Nanobody design against a bacterial sensory rhodopsin transducer

The target was a bacterial sensory rhodopsin transducer. Its site spanned several strands and the neighbouring loops, where leucine, valine and proline side chains lay among arginines and acidic residues.

Target sequence: MRPRSAGVGATTWVVADGYIPPRSSGPEPEMTSHDSICMLNAGDTGARVLVRVYFTDREPAGPFVLSIPARRAFHQRINDLHDPERIPVGTDYCLVVTSDVPIVVQHTRLDSRQEANALMSTIAFPVSPQELPGFPPGLSRG

Starting nanobody (VHH) sequence: QVQLVESGGGLVQVGGSLRLSCVVSGSISDALADGWYRQAPGKRREMVADIILDGLQNYAGSVKGRFTISRDNAKKTSYLQMNNVKPEDTGVYYCRLIDSPSYWGQGTQVTVSS

Structure prediction before any mutation:
């Protein structure tokens, strides 16, 4: 049970799964294999969202910036992230999503490598910002 | 038009210190975050440090405890304090104004000598 807050959801979410299947079948782009985050901003202030991608064998990528208008849904294929770099297909990763206002985050994957498609989804795991690795010690401001 | 200019690079001895600065000029509202990246010859550009949202700081594992990112909003300047530098810290350092789209500086060379 959480204390009452100013909005629906949380400002930090983690997904301990990530993978873009490297092949697809069926019409593009609808049936292109993809990994996605799906977000809801139910509040009255636009959300500025940062995504950081953690890999098994190298330093994380990002952050990637997304904007969700007030009172809107936003679906982002991880395949389509490109600033500062593209996320490789066929590679395991995990996600950390941070937002300047509360949002709700879900993860979904379409795997269309076979005619009988596979879909999976899960709600992301909300955490407080202080639980993230690298939460700053008391640094001076310059 | 937004421009980022890095300064403070140069030659530094192993174990020494260096402070990089990135001044933002031009017409921009508050940026979402500031970041520093580096690229050694023949390697991909990697994140070194960033400061996001409400001042949440993140560091690459190889620099944690040695480097500190900070920001002076009045001067529109991001800083990277590099302490106890090592040979693997050699490379071109770029500042990034993390937004959509991001803005990148032209880079400043840091060379760590033994």
């Amino acid at each position: 049970m959480r204390p009452r807050s100013a909005g629906v959801g949380a400002t930090t979410w983690v997904v301990a799964d990530g993978y873009i299947p490297p092949r697809s079948s069926g019409p593009e782009p609808e049936m292109t294999s993809h990994d996605s985050i799906c977000m809801l901003n139910a509040g009255d202030t636009g959300a500025r969202v940062l995504v950081r991608v953690y890999f098994t064998d190298r330093e994380p990528a990002g952050p990637f910036v997304l904007s969700i208008p007030a009172r809107r849904a936003f679906h982002q294929r991880i395949n389509d992230l490109h600033d500062p770099e593209r996320i490789p297909v066929g590679t395991d990763y995990c996600l950390v999503v941070t937002s300047d206002v509360p949002i709700v985050v879900q993860h979904t994957r379409l795997d269309s490598r076979q005619e009988a498609n596979a879909l999976m989804s899960t709600i992301a795991f909300p955490v407080s910002p202080q639980e993230l690795p690298g939460f700053p010690p008391g640094l001076s401001r310059g | 038009q937004v421009q980022l200019v890095e300064s403070g690079g140069g030659l530094v001895q192993v174990g020494g210190s260096l402070r990089l600065s990135c001044v933002v000029s031009g017409s921009i509202s508050d940026a979402l975050a500031d970041g520093w990246y580096r690229q050694a010859p023949g390697k991909r550009r990697e994140m070194v440090a960033d400061i996001i949202l409400d001042g949440l700081q993140n560091y690459a594992g190889s620099v944690k405890g040695r480097f500190t990112i900070s920001r002076d909003n009045a001067k529109k300047t991001s800083y990277l304090q590099m302490n106890n530098v090592k040979p693997e810290d050699t490379g071109v350092y770029y500042c990034r104004l993390i937004d959509s789209p991001s803005y990148w500086g032209q880079g400043t060379q840091v060379t760590v000598s033994s």

Residues are numbered sequentially along each chain, without an antibody numbering scheme. None of these nanobodies was made or assayed, and all structures and outcomes were computed. Each trial edited the template, meaning the best design up to that point, and edits were carried forward only where stated.

Trial 1 combined I52V in CDR2 with R96I in CDR3, and computed binding went down sharply. Binder Val52 still lay against target Leu50, as isoleucine had. Binder Arg96 had formed a salt bridge with target Asp83, hydrogen-bonded to the Pro63 backbone and rested on Pro84, whereas Ile96 made no lasting contact. Isoleucine has neither the charge nor the side-chain donors for those bonds, making R96I the likelier cause.

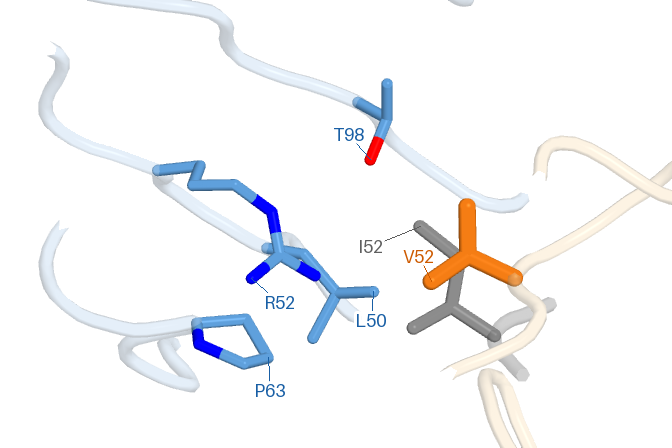
I52V near target Leu50 and Arg52, with the old side chain in gray, the new one in orange and target residues in blue. Dashes in these pictures mark polar contacts in a single prediction; a bond that most other predictions lack is treated as absent in the text.

Trial 2, R96S with S100V, ranked far lower than the template. The model could not place this variant reliably, so its contacts were unknown. Serine could not reproduce the arginine's salt bridge to target Asp83, though the edit at binder position 100, beside target Val65, may also have mattered.

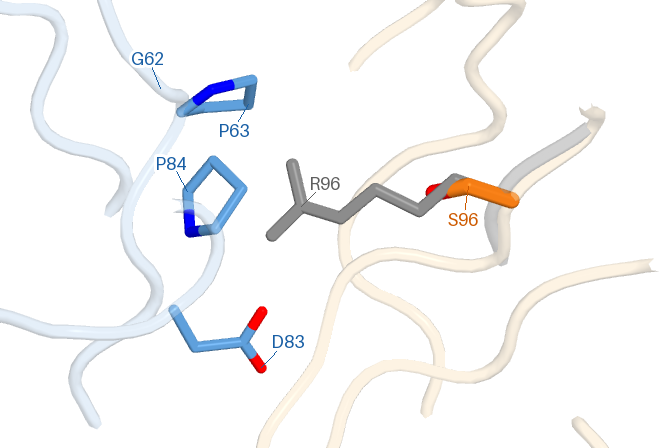
R96S, overlaid on the template's pose, near target Pro63, Asp83 and Pro84.

In trial 3, N58Y in CDR2 left computed binding about the same. Asparagine and tyrosine both lay against target Arg52. An aromatic ring can stack on arginine, but it brought no evident advantage here.

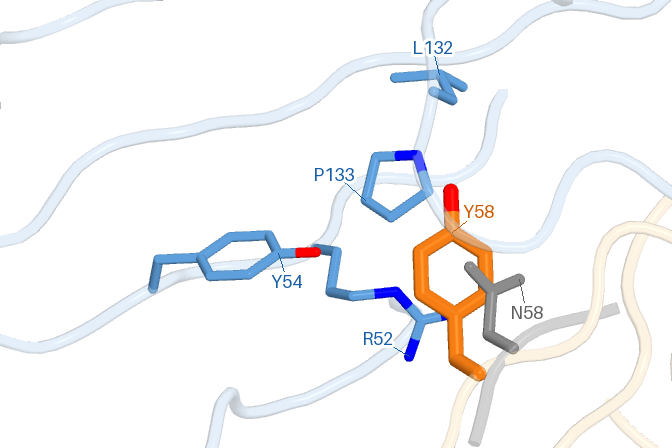
N58Y beside target Arg52, Tyr54, Leu132 and Pro133.

Trial 4 paired D30S in CDR1 with S100N in CDR3 and gave a better predicted binder, which became the template. Binder residue 30 kept its backbone hydrogen bond to target Arg48, and residue 100 stayed against target Val65. These unchanged contacts did not explain the gain, and neither edit was tried alone.

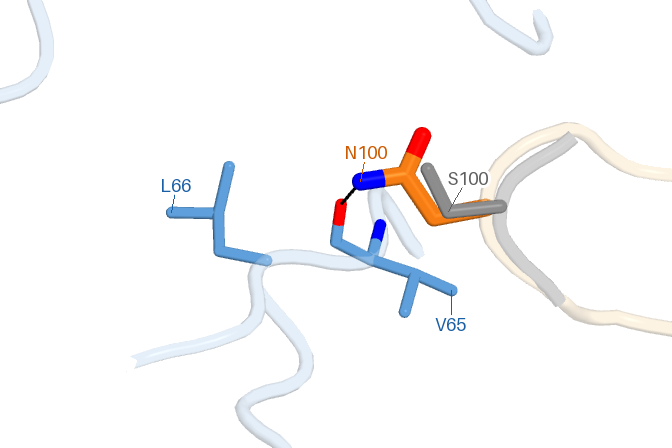
S100N next to target Val65 and Leu66.

Trial 5, D99E in CDR3, ranked about level with the template. Binder Asp99 had formed a salt bridge with target Arg48, while the longer glutamate only grazed Arg48, Val65 and Asp83. That bridge therefore seemed to contribute little.

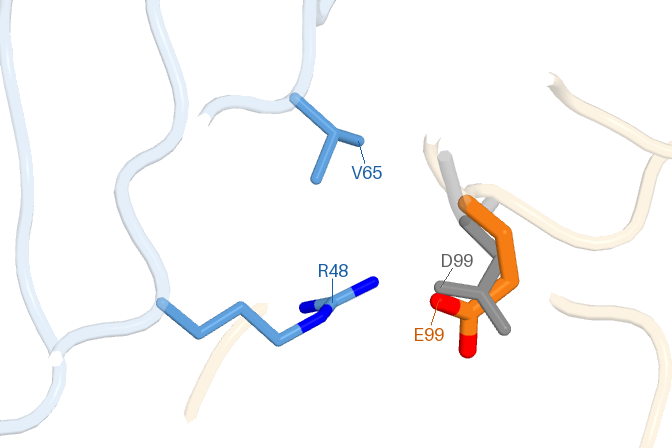
D99E near target Arg48 and Val65.

With N100Y in trial 6, computed binding went down. Tyrosine sat against target Val65, as asparagine had. Nearby, binder Ser102 lost its backbone hydrogen bond to target Asp83, while binder Arg96 and Trp104 gained hydrogen bonds to that residue. The bulky ring may have disturbed CDR3, but this exchange of bonds did not clearly account for the loss.

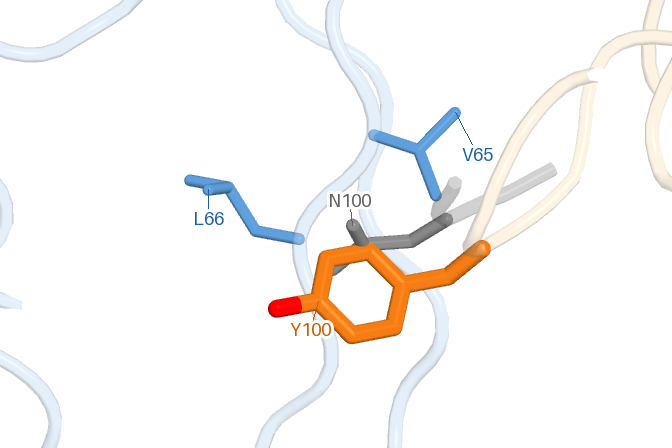
N100Y next to target Val65 and Leu66.

Trial 7, D50E in CDR2 with R96Y, was far less likely to bind, by the model, and yielded no dependable pose. In the template, binder Asp50 paired with target Arg52, and binder Arg96 with target Asp83. Glutamate kept the charge on a longer side chain, while tyrosine removed the charge altogether. Either edit could have broken a salt bridge that positioned the nanobody.

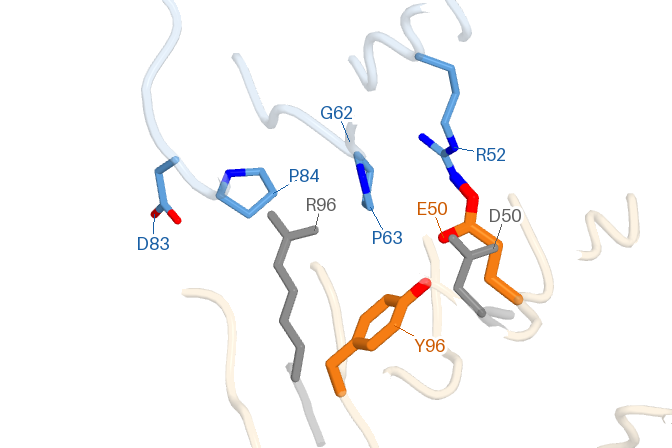
R96Y and D50E with target Arg52, Pro63, Asp83 and Pro84.

Trial 8 made R96G and I98F, a large predicted loss. Again the nanobody could not be placed with confidence. Glycine removed the side chain that had reached target Asp83, and phenylalanine added bulk where binder Ile98 had met target Pro63. Every replacement of Arg96 had accompanied a steep fall, suggesting that it was an anchor, although each came with a second edit.

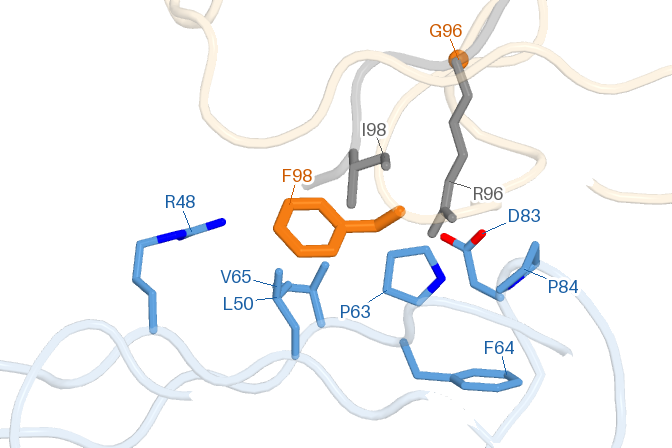
I98F and R96G, overlaid on the template's pose, near target Leu50, Pro63, Val65 and Asp83.

In trial 9, D50T and L56I in CDR2 made a much poorer predicted binder. Neutral Thr50 only brushed target Arg52 and Pro63, with the salt bridge gone. Binder residue 56 moved from target Leu132, Gly134 and Phe135 to Pro136 and Pro137. The whole nanobody shifted, and its Ile52 and Asn58 lost their contacts. The missing charge pair was a plausible cause, but its effect could not be separated from that of L56I.

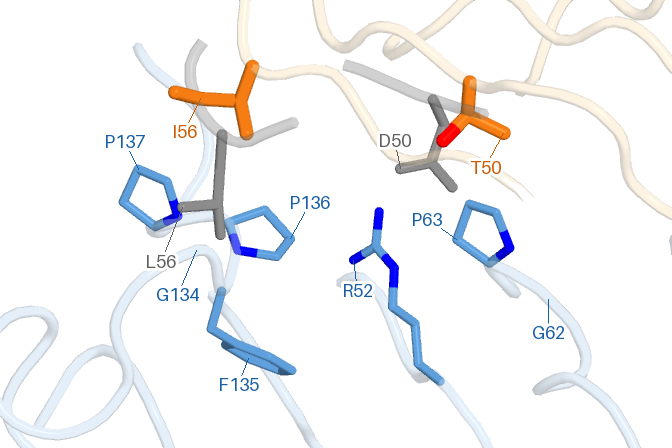
L56I and D50T with target Arg52, Pro63, Phe135, Pro136 and Pro137.

Trial 10, D54Y in CDR2, ranked higher and became the template. Binder Asp54 had scarcely reached target Leu139. Tyrosine instead lay against target Thr11, Thr98 and Pro129 and hydrogen-bonded to the Ser99 backbone. Binder Leu53 also gained contact with target Ser99 and Asp100, and binder Gln57 formed a backbone-to-backbone hydrogen bond with target Gly134. The ring probably helped by covering surface that the short, charged aspartate had left unused.

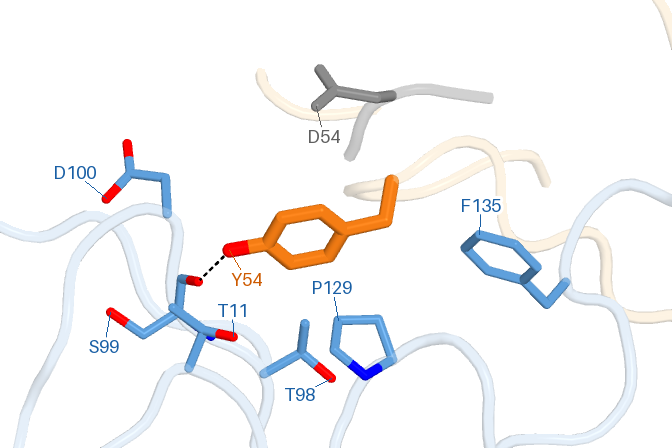
D54Y among target Thr11, Thr98, Ser99 and Pro129.

Trial 11 introduced L53N and G55V, and computed binding dropped steeply. Binder Leu53 had spanned target Leu50, Thr98, Ser99 and Asp100, but polar asparagine retained only Thr98. Binder Val55 met target Leu132, Gly134 and Phe135, where glycine had made little contact. The nanobody moved, losing the hydrogen bond from its framework Tyr37 to the target Gly62 backbone and the salt bridge from its Arg44 to target Glu85. Lost leucine packing, a loop strained by replacing glycine, or both could have been responsible.

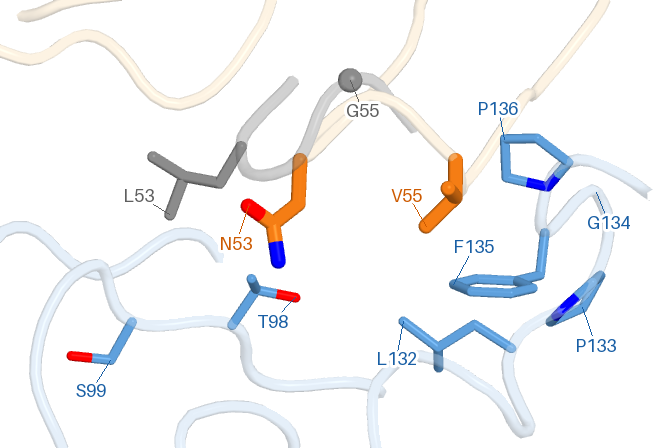
L53N and G55V near target Thr98, Ser99, Leu132, Gly134 and Phe135.

Trial 12, Q57I in CDR2 with P101V in CDR3, was a predicted gain, and both edits entered the template. Binder Ile57 kept the backbone bond to target Gly134, and Val101, like the proline before it, hardly met the target. Elsewhere, binder Ile98 moved from target Pro63 onto Leu50 and Val65, and binder Trp104 gained a hydrogen bond to target Asp83. The binder's Asp99 lost its salt bridge and its Asn100 loosened from target Val65. Removing proline may have let CDR3 settle onto the hydrophobic patch, but neither edit was isolated.

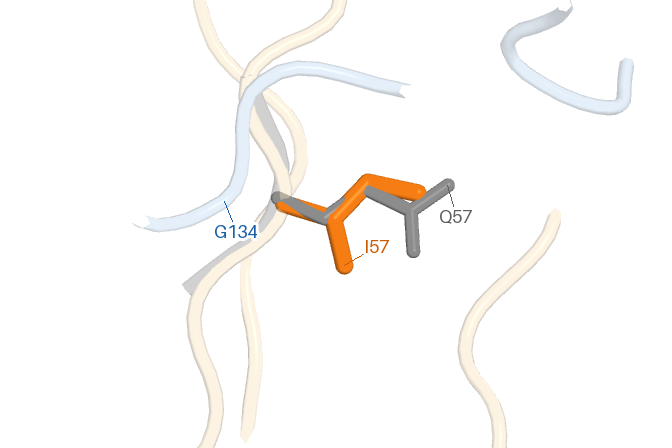
Q57I beside target Gly134.

In trial 13, V101N made no appreciable difference to the ranking. Valine had only skimmed target Val65, and asparagine had no persistent contact. A hydrophobic side chain thus appeared unnecessary at this position.

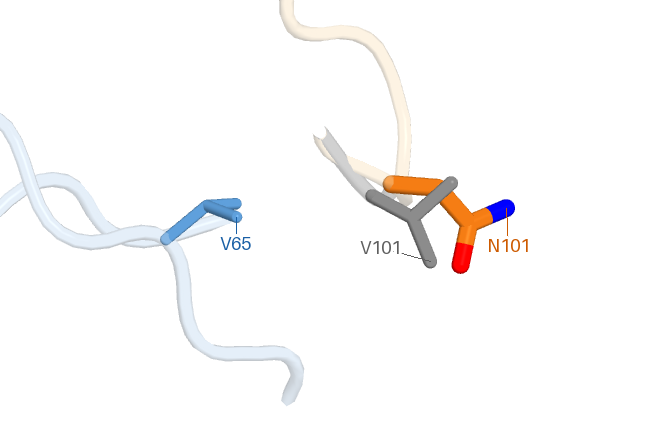
V101N near target Val65.

Trial 14, Y54F with D99W, was about as likely to bind as the template, by the model. Binder Phe54 stayed on target Thr11 and Pro129 but lost the Thr98 contact and the hydrogen bond to Ser99. Binder Trp99 gained a backbone hydrogen bond to target Arg48 as binder Ser30 lost its own. The tyrosine hydroxyl looked dispensable, unless D99W had compensated for it.

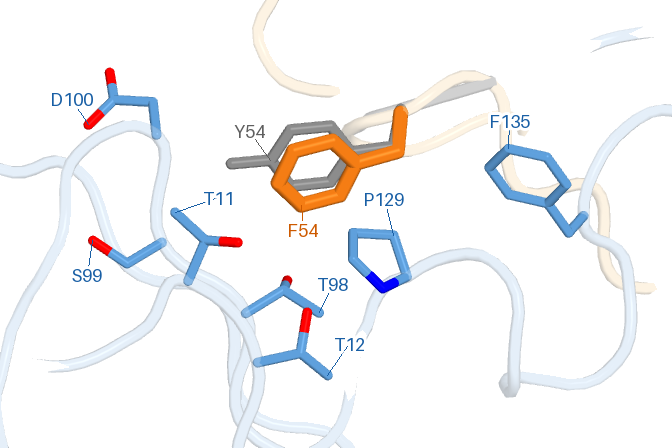
Y54F among target Thr11, Thr98, Ser99 and Pro129.

Trial 15 combined D50T with I57W and ranked far lower. Threonine again gave up the salt bridge to target Arg52, although binder Asn58 gained a hydrogen bond to that arginine. Binder Trp57 lost the backbone bond to target Gly134, and binder Leu53 came away from target Leu50, Thr98 and Ser99. Both D50T variants had fared badly, which pointed to the charge pair, though the bulk of tryptophan may also have displaced CDR2.

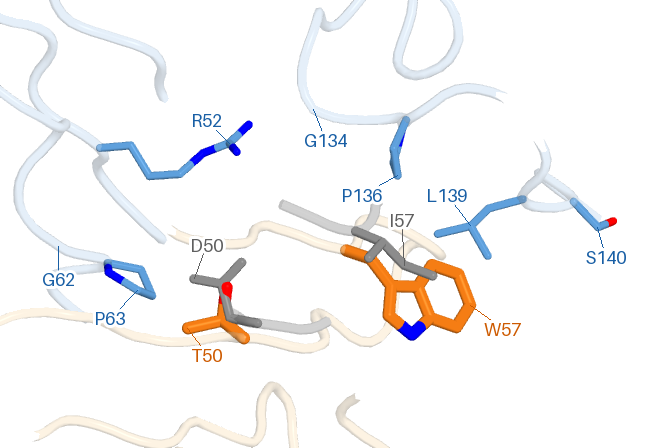
D50T and I57W with target Arg52, Pro63, Gly134 and Pro136.

In trial 16, Y54F with N100G left computed binding essentially unchanged. Phenylalanine again rested on target Thr11 and Pro129. Binder Gly100, like asparagine, made only glancing contact with target Arg48, Val65 and Ser67. This supported the inference that the ring at binder position 54 mattered more than its hydroxyl.

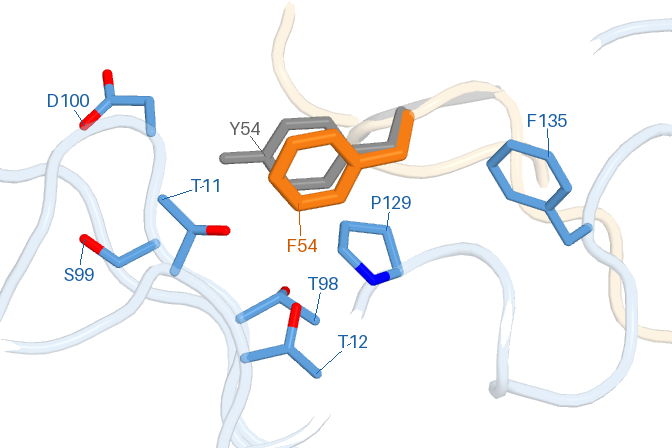
Y54F with target Thr11, Thr98, Ser99 and Pro129 nearby.

The best design overall came from trial 12 and carried D30S, D54Y, Q57I, S100N and P101V. It ranked far higher than the starting nanobody, and its interface was predicted with confidence.

Final sequence: QVQLVESGGGLVQVGGSLRLSCVVSGSISSALADGWYRQAPGKRREMVADIILYGLINYAGSVKGRFTISRDNAKKTSYLQMNNVKPEDTGVYYCRLIDNVSYWGQGTQVTVSS

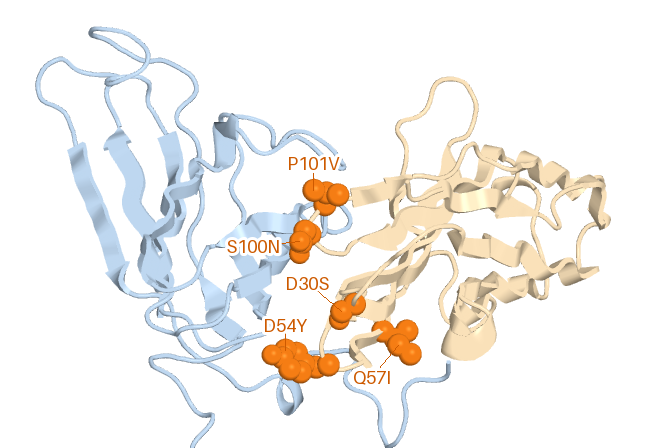
The final complex, with the target in pale blue, the binder in pale orange and side chains that differ from the start as orange spheres.

The predictions favored a binder that kept two charge pairs, its Arg96 with target Asp83 and its Asp50 with target Arg52. Around these they favored aliphatic side chains, with binder Leu32, Ile52, Leu53 and Ile98 gathered on target Leu50, Ile98 also on Val65, and binder Leu56 on target Leu132 and Phe135. An aromatic ring at binder position 54, against target Thr11 and Pro129, was the only predicted gain traced to a single edit. Framework Tyr37, Arg44 and Trp104 added polar contacts but were never varied.

Binder positions 58, 99 and 101 tolerated the replacements tried, and position 100 accepted asparagine or glycine. The predictions argued against tyrosine at 100 and, on the evidence of paired edits, against replacing Arg96 or Asp50, combining a polar residue at 53 with a branched one at 55, or placing tryptophan at 57.